# Shaping a minibinder against an archaeal PUA-like domain

The target was the RNA-binding PUA-like domain-containing protein of rRNA small subunit methyltransferase F from Candidatus Woesearchaeota, possibly just one domain of it. Its site combined helices, short strands and loops, and the binder was a 71-residue minibinder.

Target sequence: MMKREFLRSREVKEFSRMVFEQWGAVPELFDKVVFVKSKDKIYIVNRDIERLDLGQLRINSYGIYIAELKNTQVRLSIEGSQLVGPVATKNIHEISESQLKDWLRGLDLSVDGNYDGFVILKCNGDFVGSGKFRDGVVFNYVPKARRLLDIH

Starting binder: ETPREKLKRIIKILRQYIIDLLINGPGGEKSISKEEAKELAKEAKELIKKYPDAKAAREMGQQYIDNVYNQ

Predicted complex (target, then binder):
């Protein structure tokens, strides 16, 4: 069921274009690695992996999950935000330590600012993921089941 | 240095090691040795297991830790 495929050149260009549009830059690393897609998830791997049989390889042992495709937009993982955030020129928001704790618990964050699409969150020099911005809120990707536990 | 601060420092080192591995390959130049990286990944997993505050910081680098630990 889970099928893993190398991105073709056109698909890499399209992914890079989406990253550029959302955050204003693309890290140089993207020219030095190979991309693998599994459903909507994007991983980066070393170029030499293309010579190996993917069926015998454990992607989580040498691949880094960096992004999930959301229609025409990109949601970065925490590791993805650490790669893109340092070069990004827009759609980055600084949060407090208190907000970081809420974020890691799975809560949405109310933020001052005006952003488009997915926003990278930064706290004290650390990039801590991304979330969709809408109406003054950055939405968390944490499953609602964890939030139900906090209510009770 | 608190366990959380130590874990963050280890994660930054492991991230750079993984970036070097992604760019240069297994036989290429890296900031630390494979043996040093594996020891740091083991230490990171122990910090996460022992300390709740360190566990909260795990999300910042879990893939780097797991990738190195499983090499």
């Amino acid at each position: 069921m889970m099928k893993r495929e190398f991105l073709r050149s056109r698909e890499v260009k399209e992914f890079s274009r989406m990253v550029f549009e959302q955050w204003g830059a693309v890290p140089e690393l993207f020219d030095k690695v190979v991309f693998v897609k599994s459903k909507d998830k994007i991983y980066i791997v070393n170029r030499d992996i293309e010579r190996l049989d993917l069926g015998q390889l454990r992607i989580n042992s040498y691949g880094i999950y960096i992004a999930e495709l959301k229609n025409t937009q990109v949601r970065l993982s925490i590791e993805g935000s650490q790669l893109v955030g340092p070069v990004a020129t827009k759609n980055i928001h600084e949060i407090s330590e208190s907000q970081l704790k809420d974020w890691l618990r799975g809560l949405d964050l109310s933020v001052d600012g005006n952003y488009d699409g997915f926003v990278i969150l930064k706290c004290n020099g650390d990039f801590v993921g991304s979330g969709k911005f809408r109406d003054g809120v950055v939405f968390n990707y944490v499953p609602k089941a964890r939030r139900l536990l906090d209510i009770h | 240095e608190t366990p959380r601060e130590k874990l963050k420092r280890i994660i930054k080192i492991l991230r750079q090691y993984i970036i070097d591995l992604l760019i240069n390959g297994p036989g290429g130049e890296k900031s630390i040795s494979k043996e040093e990286a594996k020891e740091l990944a083991k230490e990171a997993k122990e910090l996460i297991k022992k300390y709740p505050d360190a566990k909260a910081a795990r999300e910042m680098g879990q893939q780097y830790i797991d990738n190195v630990y499983n090499q």

At the outset, binder helix 1 ran from salt bridges with the target's Glu97 and Asp126 to nonpolar contacts around its Leu29 and Ile44. Helices 3 and 4 lay against the target's Ile64, Glu79 and Gln82. All structures here were computed, and every statement about binding rests on a prediction rather than a measurement.

## Helix 1, its loop and helix 4

The first mutant, L21K + N67G, was predicted to be deleterious relative to the starting design. Binder position 21 kept its backbone hydrogen bond to the target's Asn46, but glycine at 67 gave up asparagine's contact with the target's Ser61. Glycine also tends to destabilize helices, which may have added to the cost.

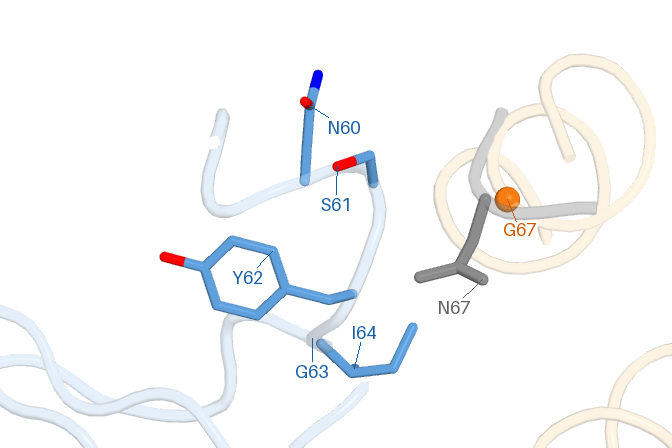
N67G beside target residues Asn60 to Ile64, with the old side chain gray, the new one orange and the target blue. Throughout, dashed lines are the polar contacts of just the one model drawn; a bond that most other predictions lack is treated as absent in the text.

With R15L + V68F, the modelled interaction got much weaker, and the binder could not be placed reliably. Its Arg15 had hydrogen-bonded to the target's Gln82, which a leucine side chain cannot do, whereas Val68 had no lasting partner. The lost bond was a plausible cause, although the added phenylalanine could not be excluded.

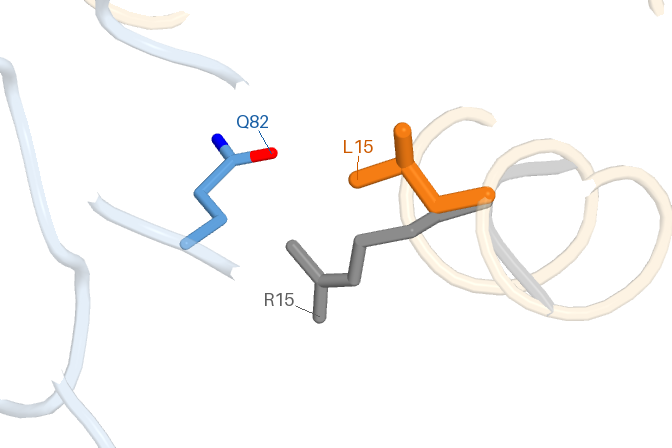
R15L near the target's Gln82, overlaid on the earlier design's pose.

L22R + P26L was computed to be strongly unfavorable, again leaving the binding mode uncertain. The binder's Leu22 had nestled against the target's Ile44 and Val45, while Pro26 only grazed Asp48. Arginine probably fitted poorly on that nonpolar surface, since burying a charge means stripping away its water. The starting design remained the best so far.

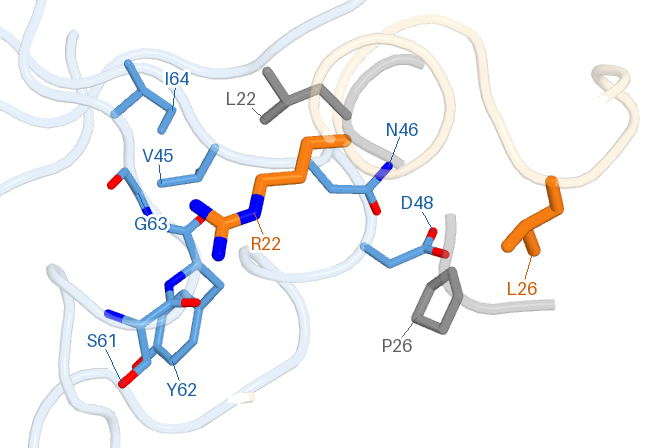
L22R and P26L overlaid on the earlier pose, near the target's Val45, Asn46, Asp48 and Ser61 to Ile64.

## Helix 3 and its neighbors

A56F + E59S was predicted to be beneficial. Both original binder residues had only brushed the target. Phe56 now rested against the target's Leu104 and Leu148, while Ser59 touched Leu104 and hydrogen-bonded with Arg146, including its backbone. Nearby, the binder's Arg58 and Gln62 engaged the target's Arg147 and Arg146, respectively. The ring apparently covered exposed leucines, and the small serine may have let the loop approach. Both edits were carried forward.

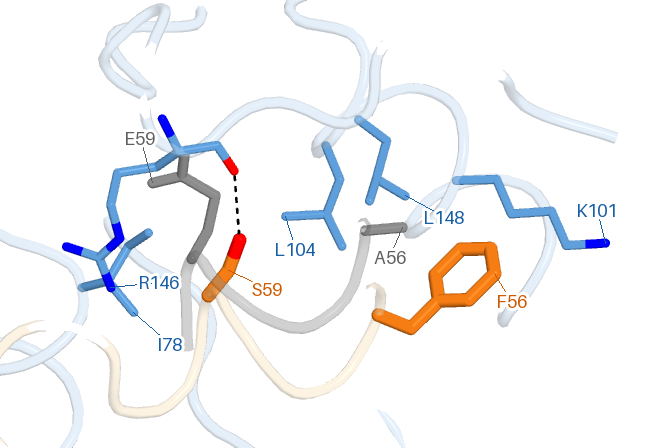
A56F and E59S among the target's Ile78, Lys101, Leu104, Arg146 and Leu148.

The modelled interaction got stronger again with K55E + Y64F, which became the best design so far. In helix 3, Glu55 lay against the target's Leu149, where lysine had merely skimmed Leu148. An acid may also have suited this arginine-bearing loop better. In helix 4, Phe64 retained the contacts with the target's Ile64 and Glu79 but lost tyrosine's hydrogen bond to Gln82, so that bond appeared dispensable.

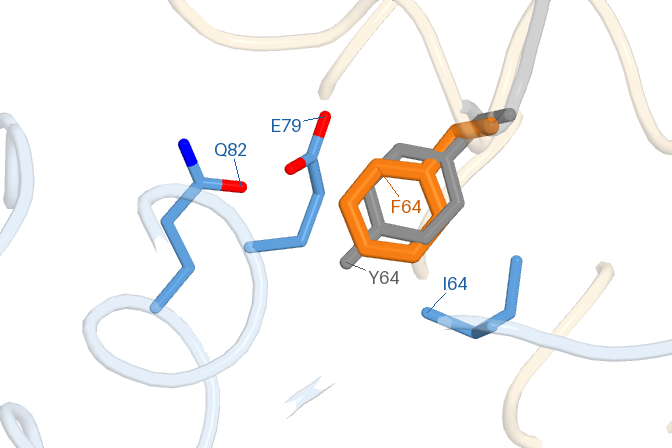
Y64F beside the target's Ile64, Glu79 and Gln82.

A54F + A57L was computed to be unfavorable and was set aside. Neither binder position had a stable target contact before or after. Elsewhere, the salt bridge from the binder's Arg4 to the target's Glu97 disappeared, as did Ser59's contact with Leu104. The added bulk may have shifted the helices, but no direct contact explained the result.

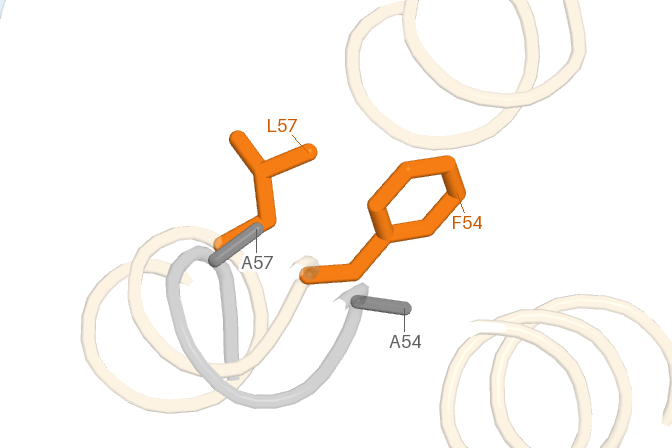
A54F and A57L, with no target residue near enough to be drawn.

The mutant R58N + M60F was predicted to be neutral, so the best design so far stood. Phe60 extended methionine's contacts with the target's Asp126 and Val128 to include Leu100 and Leu104. However, Asn58 lost arginine's hydrogen bonds to the backbone of the target's Ala145 and Arg147, and the binder's Glu55 left Leu149. Gains and losses may have cancelled.

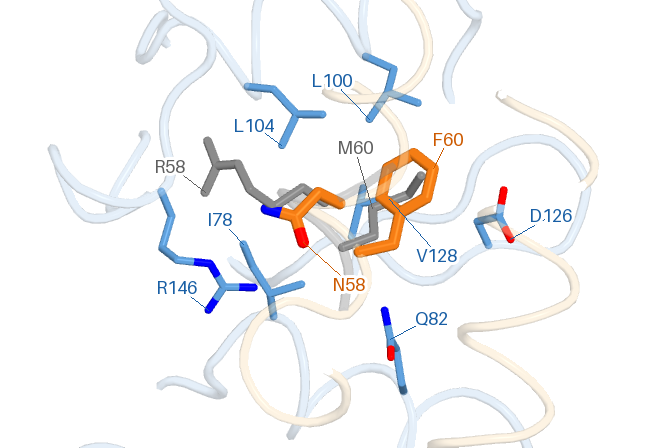
R58N and M60F near the target's Gln82, Leu100, Leu104, Asp126, Val128 and Arg146.

For I19A + E55D, the prediction was a weaker interaction. Alanine in helix 1 no longer reached the target's Leu83 as isoleucine had. Asp55 in helix 3 exchanged glutamate's packing against the target's Leu149 for a hydrogen bond to that residue's backbone. Both edits shortened a side chain, so lost surface contact was a reasonable explanation.

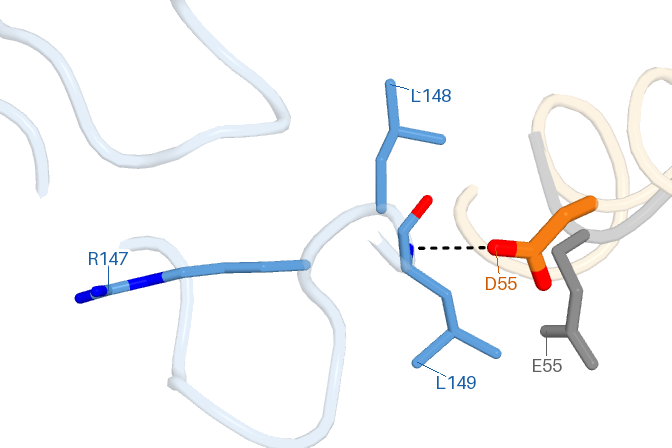
E55D beside the target's Arg147, Leu148 and Leu149.

F56Y + S59D was predicted to be deleterious. The binder's Tyr56 stayed on the target's Leu100 and Leu104 but lost Lys101 and Leu148. Asp59 still bonded to the target's Arg146 through its own backbone, yet lost serine's bond to that arginine's backbone and the contact with Leu104. More polar side chains seemed to fit this leucine-rich patch less well.

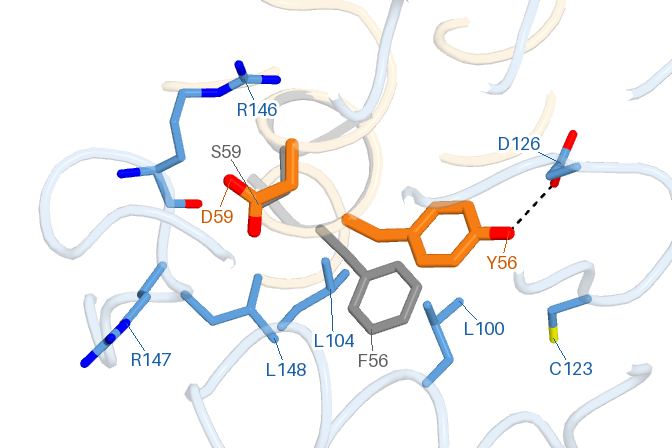
F56Y and S59D near the target's Leu100, Leu104, Asp126, Arg146 and Leu148.

The modelled interaction weakened with S59E + Q63N. Glu59 formed a salt bridge with the target's Arg147 but surrendered the hydrogen bonds with Arg146. In helix 4, Gln63 had spanned the target's Ile64, Tyr65 and Glu79, bonding to Glu79 and the Tyr65 backbone. Asparagine, one methylene shorter, held only Glu79. The new charge pair apparently did not repay these losses.

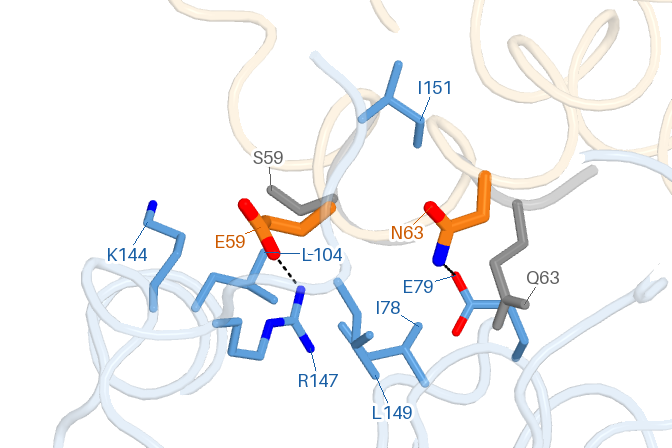
S59E and Q63N near the target's Ile78, Glu79, Leu104 and Arg147.

## Nonpolar and polar contacts across the binding face

L22K + F64M was computed to be highly unfavorable and yielded no dependable placement of the binder. Leu22 had covered the target's Ile44 and Val45, and Phe64 had leaned on Ile64 and Glu79. As with arginine earlier, a positive charge at binder position 22 seemed ill suited to its surroundings, although neither substitution was tested alone.

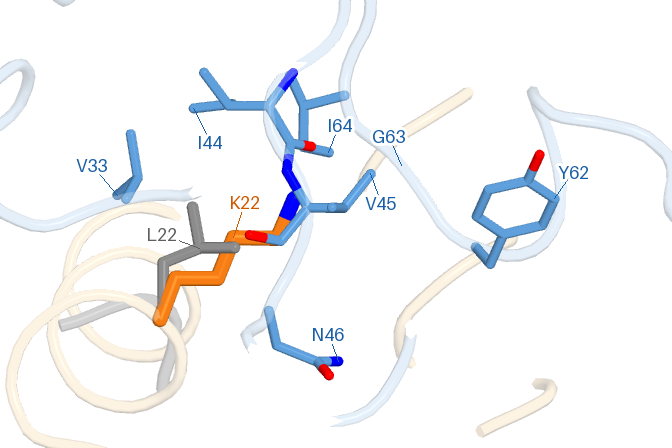
L22K overlaid on the earlier pose, near the target's Val33, Ile44, Val45 and Asn46.

A large drop in predicted binding followed I19E + M60Q. Glu19 scarcely reached the target's Leu83, which isoleucine had covered. Gln60 kept the backbone bond to the target's Gln82 and the contact with Val128, but lost Asp126. The binder's Ser59 also lost its bond to the Arg146 backbone. Placing polar groups beside the target's leucine and valine probably carried a desolvation cost.

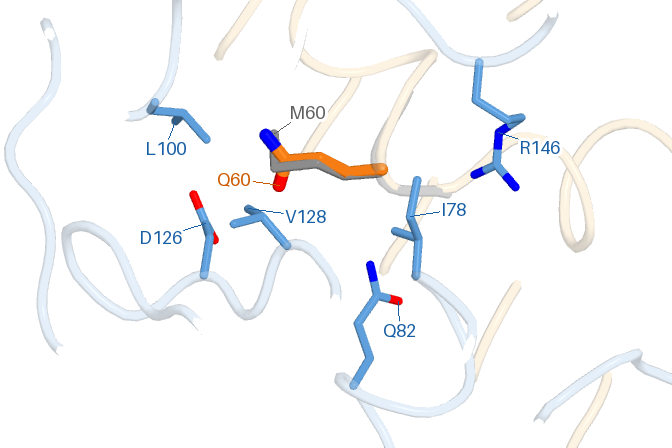
M60Q near the target's Gln82, Leu100, Asp126 and Val128.

I23K + P26F was predicted to be beneficial and became the best design so far. The binder's Lys23 preserved isoleucine's contacts with the target's Leu29 and Lys32. In the adjoining loop, where proline had hardly met the target, Phe26 settled against Asn46, Asp48, Ile49 and Tyr62 and made a backbone hydrogen bond to Asp48. The binder's Leu22 also gained the target's Leu29 and Val33. The new aromatic contact was the likelier source of improvement, though the edits were not separated.

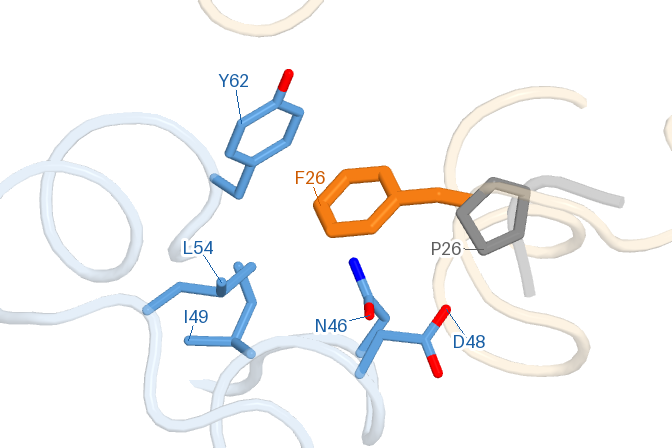
P26F among the target's Asn46, Asp48, Ile49, Leu54 and Tyr62.

F56Y + Q63V was computed to be unfavorable. The binder's Tyr56 gained a hydrogen bond to the target's Asp126 but left Leu104 and Leu148. Val63 merely touched the target's Glu79, losing glutamine's hydrogen bonds and its reach to Ile64 and Tyr65. Both replacements tried at 63 thus suggested a need for length as well as an amide.

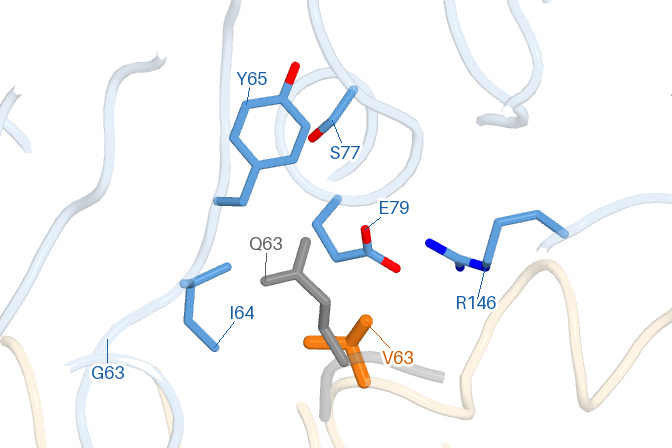
Q63V near the target's Ile64, Tyr65, Ser77 and Glu79.

With G61M + N67A, the modelled interaction became far weaker. Met61, in the loop before binder helix 4, added no firm contact. Asn67 had bonded to the backbone of the target's Ser61 and Tyr62 and lain against Tyr62 and Ile64, whereas alanine only grazed Ile64. The binder's Phe26 lost Tyr62 as well. Removing the amide probably mattered, but so might replacing a flexible loop glycine.

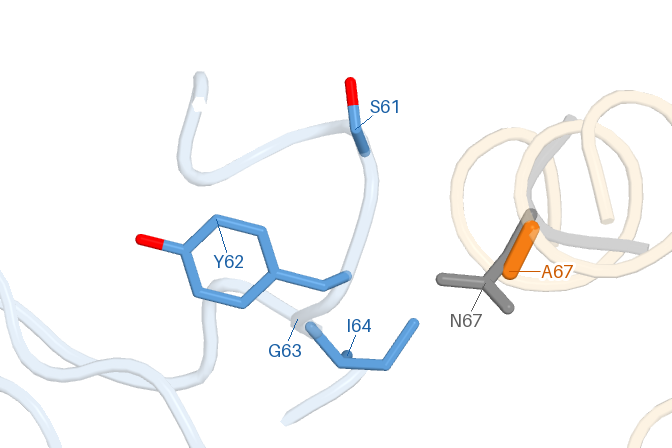
N67A beside the target's Ser61, Tyr62, Gly63 and Ile64.

R15S + F56Q was predicted to be strongly deleterious. The binder's Ser15 lost arginine's hydrogen bond to the target's Gln82, and Gln56 kept Leu100 but lost Leu104 and Leu148. Binder residues Ile19 and Leu22 also shed nonpolar contacts. Serine was presumably too short and glutamine too polar for the roles they inherited.

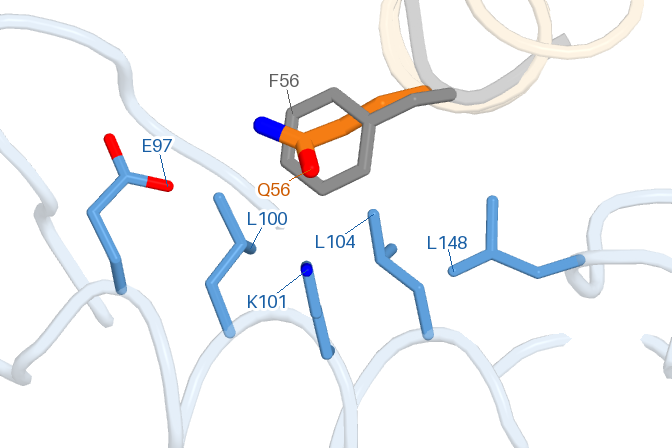
F56Q near the target's Glu97, Leu100, Lys101, Leu104 and Leu148.

## The assembled interface

The best design overall carried I23K + P26F + K55E + A56F + E59S + Y64F. Its interface was modelled with confidence, and its predicted binding was far better than that of the starting design.

Final binder: ETPREKLKRIIKILRQYIIDLLKNGFGGEKSISKEEAKELAKEAKELIKKYPDAEFARSMGQQFIDNVYNQ

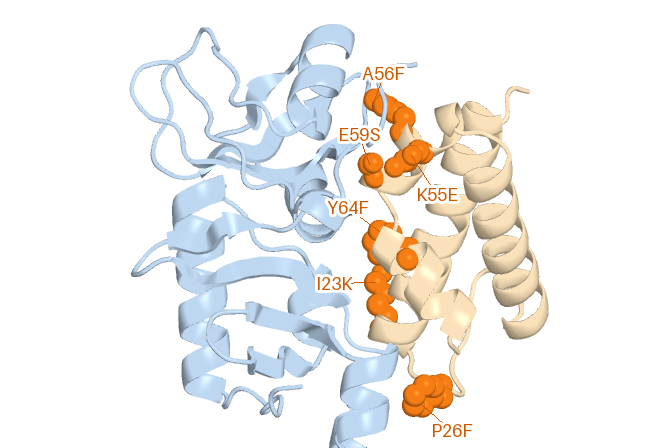
The final complex, with the target pale blue, the binder pale orange and side chains that differ from the start shown as orange spheres.

Because edits came in pairs, the preferences at individual positions remained inferences. The predictions favored binder phenylalanines at 56, against the target's Leu100, Leu104 and Leu148, and at 26, against its Ile49 and Tyr62. They also favored nonpolar side chains at binder positions 19, 22 and 60, facing the target's Leu83, Ile44 and Val128, respectively. Glu55, Lys23 and Phe64 were compatible with this arrangement.

The favored polar residues on the binder were those of suitable reach: Arg15 for the target's Gln82, a small Ser59 for Arg146, Gln63 for Tyr65 and Glu79, and Asn67 for the backbone of Ser61 and Tyr62. The predictions argued against charges at binder positions 19 and 22, acids at 59, polar groups at 56, shorter side chains at 15, 63 and 67, and extra bulk at 54 and 57, where it met no target surface.